# Tuning a minibinder against a Methylobacterium protein

The target was a plasmid stabilization protein from Methylobacterium. Its binding site was mostly helical, with hydrophobic side chains lying among charged ones.

Target sequence: MAKLEVALQAQAIADLEALYDHIAQDSPDRAIAFIRRIRERCERLSEMPRAGRTRDDLRIGLRLVAFERRVVIAYALREDRLDILRVLYRGRDVEALLSEAEGDP

Starting 80-residue binder: MDEREKLALLVKELAKDIEARMILKAAAKIVGAEPGEGVLSPEKVKKLSPEQRKRYLSFLKELAPFNPEIQKLVEEVEKQ

Folding the sequences together gives this model.
């Protein structure tokens, strides 16, 4: 059992639904294919969970990995699982979004 | 359990997976239904044009890996 469980957090699920809706306006097939490729990237991360750049300066335990120039996958490596925190399309102000979302206990 | 209830439970189980949920959204658009209600309705599928049926069937086949009951539905649609 070398594979970590991938857990999509609520905000990541919402991010993926927004990505789907945006692309699906033109092509549901392209939208599904894109979501599938993101899923596959997350699966590969679960096999190599230290692949992403550490950004503890934004949030303790945070790692980022780019996907197809257009997407940043933000995740955290937990005890036995990999939590997908955000899937941010177009890579705009990633630092602001990640700092705001989890700044408050 | 009646057929409508069985189909609703099937959709609910499929929608737990994000990829399956997106496929359901695409299929629902073809049949003019909500993803959680009516997307698998035999009555709505019967009204599809041959072109729409081919596209719907393609999405239904993509759902099959997520639940074996979907293969039964694929076979039913192919018979029409």

The binder's second helix lay against target Leu16, Tyr20, Ile32 and Ile35, with support from its fourth helix. Target Glu17, Asp21, Arg36 and Arg39 provided salt bridges. All structures and outcomes were computed by a prediction model, and none was measured in a lab. Each variant was made from the best design so far, the incumbent, and compared with it. All changes were in the binder.

## The start of helix 2 and its support

The first variant combined Ile18Met and Glu19Gln. Binder Ile18 had touched target Leu8 and Leu16, while Glu19 had paired with target Arg36 and Arg39. If these changes went ahead, the incumbent was predicted to remain the better binder. The methionine met target Ile13, Leu16 and Arg39, and the glutamine hydrogen-bonded to target Ile32's backbone, perhaps too little to repay the lost salt bridges.

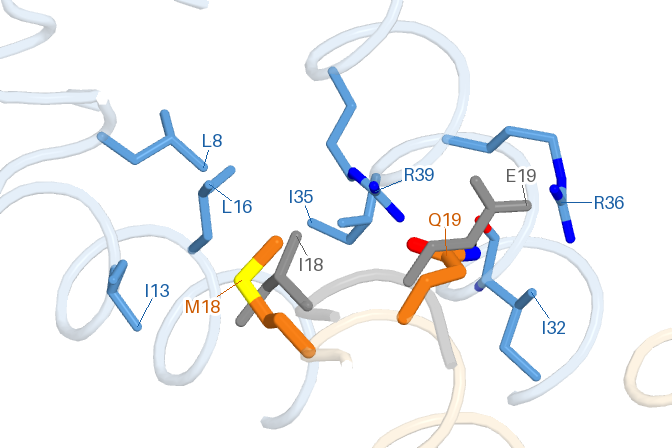
Ile18Met and Glu19Gln near target Leu16, Arg36 and Arg39, with old side chains gray, new ones orange and target residues blue. Only one of the repeated predictions is pictured each time, with dashes for its possible hydrogen bonds; the text follows the consensus of the predictions, so the two can differ.

Ile18Pro replaced the same isoleucine, while Glu37Leu altered a loop residue without lasting target contact. The prediction classed the pair as strongly affinity-reducing. No reliable binding arrangement emerged, possibly because proline constrained the backbone and supplied less packing.

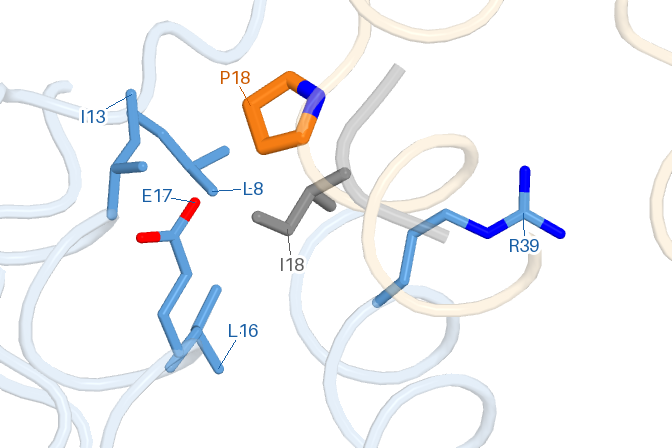
Ile18Pro near target Leu8, Ile13 and Leu16.

Ile23Val and Phe59Arg changed residues that rested on target Ile32, with the helix 4 phenylalanine also touching target Asp29. Frankly, the modeled variant looked like a step backward. Valine kept its contact, but arginine left target Ile32 and paired with Asp29, suggesting that a salt bridge was a poor substitute for hydrophobic cover.

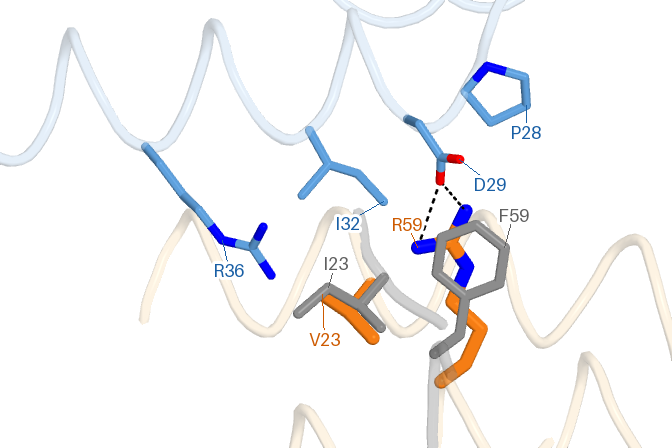
Ile23Val and Phe59Arg near target Asp29 and Ile32.

Glu19Leu and Glu62Gly removed glutamates that paired with target Arg36 and, from position 19, Arg39. On the prediction alone, this variant might well bind more tightly, and it became the incumbent. Leucine lay against target Ile35, Arg36 and Arg39, while glycine made no stable contact. Arginine has a nonpolar stem, and packing there may have been worth more than the salt bridges, although neither change was tested alone.

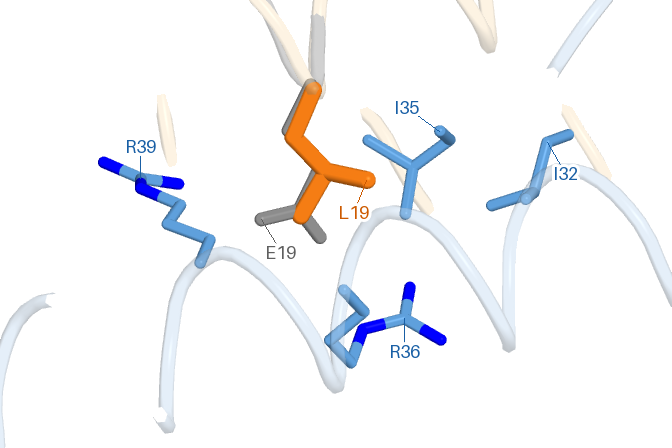
Glu19Leu near target Ile35, Arg36 and Arg39.

## Helix 2 between the target's arginines and tyrosine

Leu19Ile reshaped that leucine, and Met22Val shortened a side chain touching target Tyr20 and Ile35. When these changes were modeled, the complex was stabilized, and both were carried forward. Isoleucine kept leucine's partners, and valine retained target Tyr20. Binder Lys25 gained a salt bridge to target Glu17, while binder Ile18 lost target Leu8. The compact, branched side chains may together have seated the helix better.

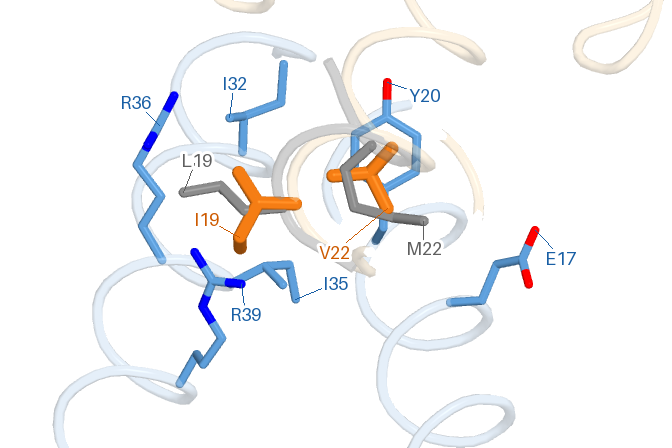
Leu19Ile and Met22Val near target Tyr20, Ile35 and Arg39.

Asp17Leu replaced a loop residue paired with target Arg39, and Ile19Lys put a charge where isoleucine met both arginines. If adopted, they were expected to leave the incumbent far the better binder. The variant could not be placed reliably. Removing an acid while adding a base probably created repulsion from the arginines.

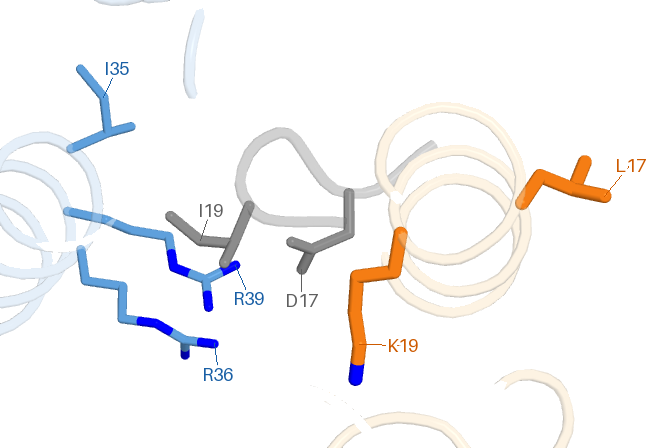
Asp17Leu and Ile19Lys overlaid on the incumbent's pose, near target Arg36 and Arg39.

Ile19Gly removed that isoleucine's side chain, and Ala26Ile enlarged a residue that grazed target Tyr20, Pro28 and Ile32. The computed classification was a large loss of affinity. The binder's position became uncertain. Glycine likely cost packing and helix stability, and the added isoleucine may have caused crowding.

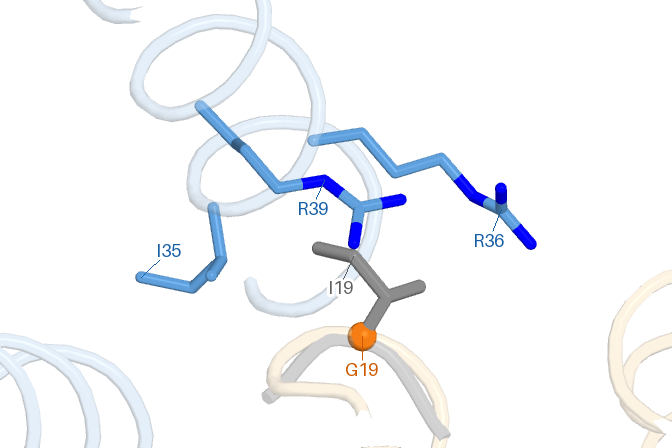
Ile19Gly overlaid on the incumbent's pose, near target Ile35, Arg36 and Arg39.

Asp17Gln neutralized the partner of target Arg39, while Val22Asp charged the position beside target Tyr20. Honestly, the prediction looked like a long step backward. No trustworthy complex emerged, plausibly because a salt bridge was gone and a carboxylate faced a nonpolar surface.

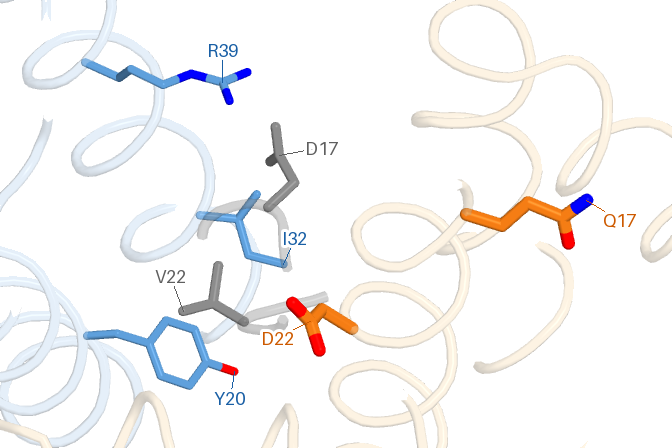
Asp17Gln and Val22Asp overlaid on the incumbent's pose, near target Tyr20 and Arg39.

## Helix 4 and the flanking salt bridges

Asp17Leu, at the contact with target Arg39, was next paired with Phe59Ile, at the ring covering target Asp29 and Ile32. Taken by itself, the prediction suggested this variant might well bind far less tightly. It had no dependable placement, and losing the charge, the ring or both could have been responsible.

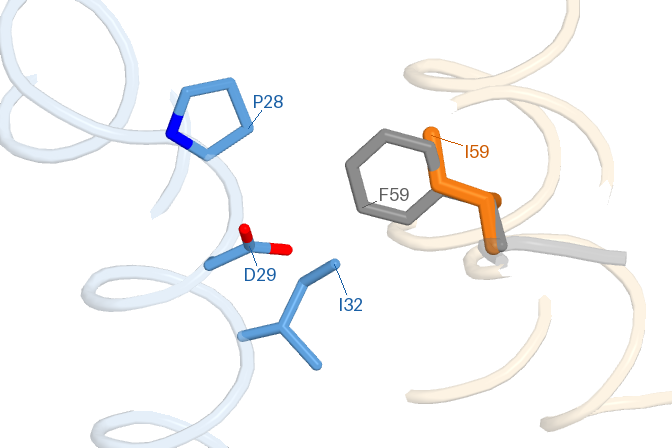
Phe59Ile overlaid on the incumbent's pose, near target Pro28, Asp29 and Ile32.

Phe59Ile then came with Arg21Asn, which replaced a helix 2 residue salt-bridged to target Glu17. When modeled, the complex was greatly destabilized, and its geometry was unresolved. The repeated result cast suspicion on isoleucine as a substitute for the broad ring, but both variants also removed a salt-bridging residue.

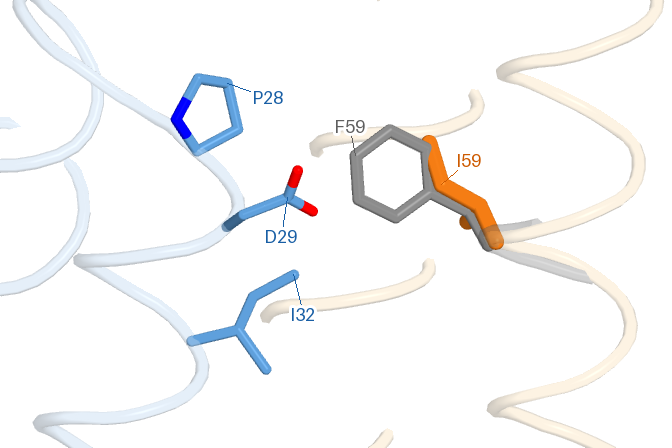
Phe59Ile from this variant overlaid on the incumbent's pose, near target Asp29 and Ile32.

## Around target Tyr20

Val22Phe and Ala26Glu enlarged the valine resting on target Tyr20 and the alanine skimming it. Had they gone ahead, the incumbent would have been much the better predicted binder. Phenylalanine reached target Glu17, Tyr20 and Ile35, and glutamate hydrogen-bonded to Tyr20 and touched target Pro28. However, binder Lys25 lost target Glu17 and Tyr20, and binder Phe59 lost target Asp29. The added bulk seemingly displaced existing contacts.

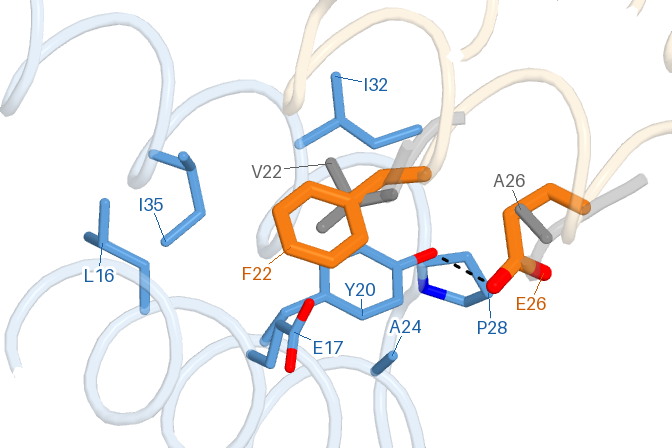
Val22Phe and Ala26Glu near target Glu17, Tyr20 and Pro28.

Val22Tyr and Phe59His put polar rings at the contacts with target Tyr20 and Ile32, respectively. The pair was computed to be strongly affinity-reducing. No convincing interface was found. Tyrosine may have been too large, and histidine too polar.

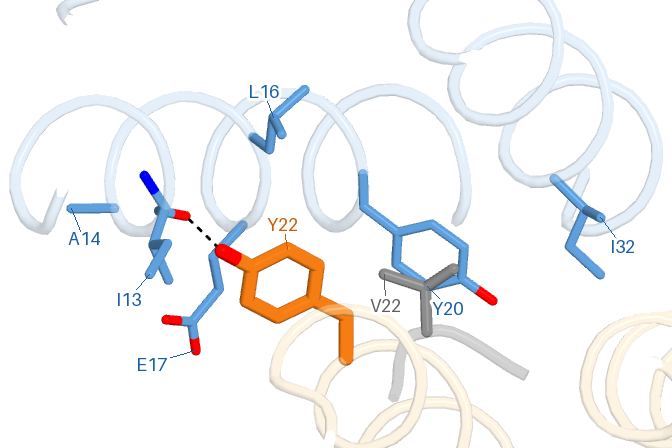
Val22Tyr near target Leu16, Glu17 and Tyr20.

Val22Phe returned alongside Lys25Arg. Both old residues had touched target Tyr20, and the lysine had also paired with target Glu17 and Asp21. Frankly, the modeled variant looked like a setback. Arginine preserved the lysine's contacts, phenylalanine again reached target Glu17, Tyr20 and Ile35, and binder Ile18 gained target Ile13. These contacts did not explain the decline.

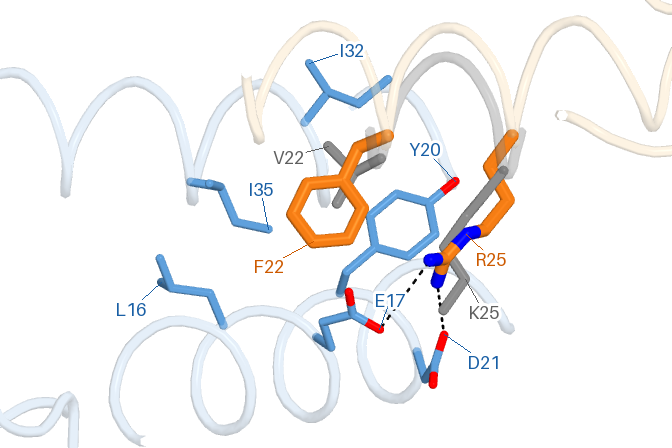
Val22Phe and Lys25Arg near target Glu17, Tyr20 and Asp21.

## The hydrophobic face and its surroundings

Ile19Gly and Ile23Leu replaced isoleucines, the first lying against target Ile35 and the arginines, the second against target Ile32. Judged by prediction alone, the variant might well bind much more weakly. Its placement was unreliable. Glycine was again a plausible cause, although leucine's share could not be separated.

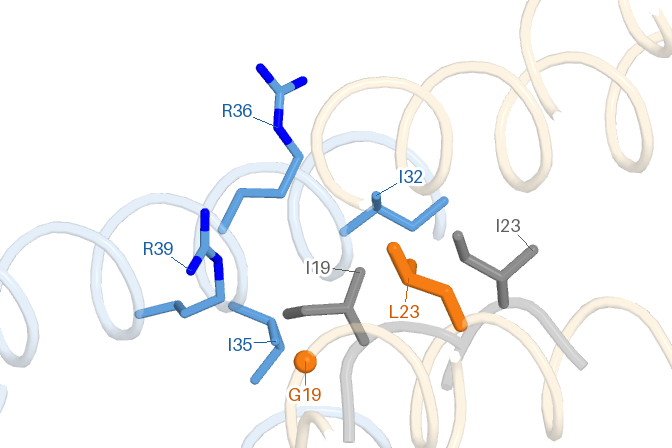
Ile19Gly and Ile23Leu near target Ile32, Ile35 and Arg36.

Pro35Asp, in a loop, and Val74Ile, in helix 5, changed residues with no persistent target contact. When they were modeled, the complex was sharply destabilized. Neither new residue engaged the target steadily, so contacts offered no explanation, though the binder's own fold may have suffered.

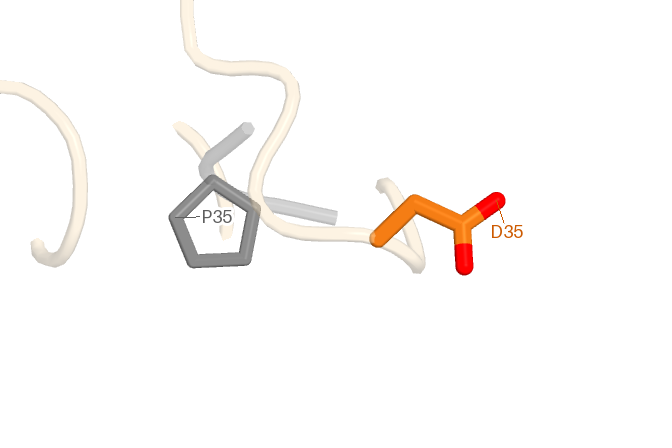
Pro35Asp with the incumbent overlaid on the variant's pose, and no target residue near enough to draw.

Ile18Pro replaced a residue touching target Leu16, while Gly62Glu restored the original acid where glycine only brushed target Arg36. If both were made, the incumbent was expected to be by far the stronger binder. No credible arrangement emerged, echoing the earlier proline variant and hinting that helix 2 tolerated proline poorly here.

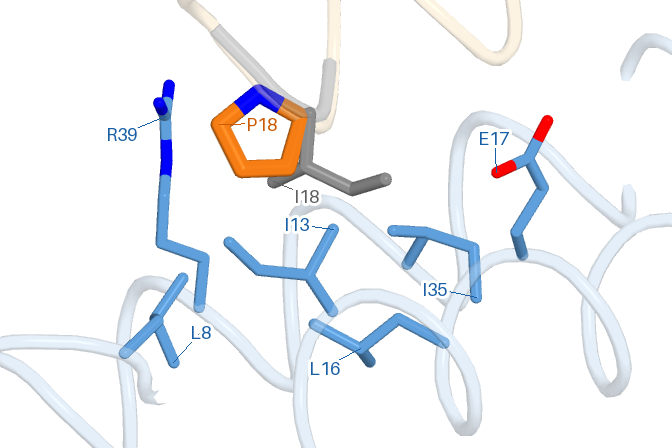
Ile18Pro overlaid on the incumbent's pose, near target Ile13 and Leu16.

Ile19Asp and Ile23His made polar the positions covering target Ile32, Ile35 and the arginines. The predicted classification was strongly affinity-reducing. Aspartate paired with target Arg39 but no longer packed against Ile35 or Arg36. Histidine stayed on target Ile32, joined by binder Val22, and binder Ala26's backbone hydrogen-bonded to target Tyr20. These gains apparently could not replace the isoleucines' hydrophobic packing.

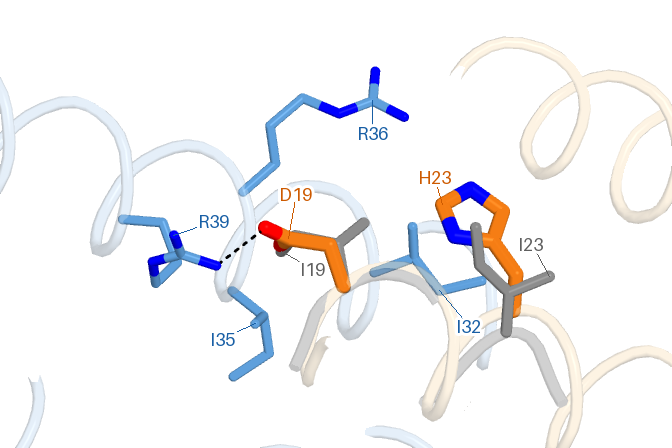
Ile19Asp and Ile23His near target Ile32, Ile35 and Arg39.

## The whole interface

The best design carried Glu19Ile, Met22Val and Glu62Gly relative to the start. It was predicted to bind far better, with a confidently modeled interface.

Final sequence: MDEREKLALLVKELAKDIIARVILKAAAKIVGAEPGEGVLSPEKVKKLSPEQRKRYLSFLKGLAPFNPEIQKLVEEVEKQ

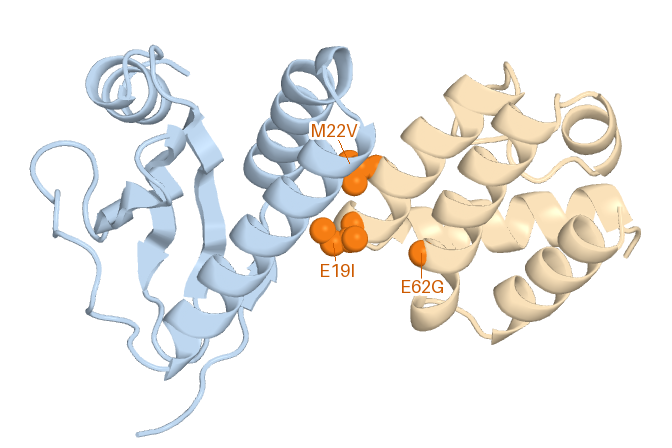
The final complex, with the target pale blue, the binder pale orange and the changes Glu19Ile, Met22Val and Glu62Gly as orange spheres.

The predictions favored an aliphatic face on binder helix 2: Ile18 against target Leu16, Ile19 against target Ile35 and the arginines, a compact Val22 against target Tyr20, and Ile23 against target Ile32. From helix 4, binder Phe59 added aromatic cover over target Asp29 and Ile32, while an acid at position 62 appeared dispensable. Complementary charges bordered this face, with binder Asp17 meeting target Arg39, binder Arg21 meeting target Glu17, and binder Lys25 meeting target Glu17 and Asp21.

Because changes came in pairs, individual preferences remained inferences. The predictions disfavored binders with proline at 18, glycine or a charge at 19, an aromatic ring or acid at 22, or replacements for Phe59, Asp17 or Arg21. They favored close hydrophobic packing in the middle of the site, with salt bridges kept around its edge.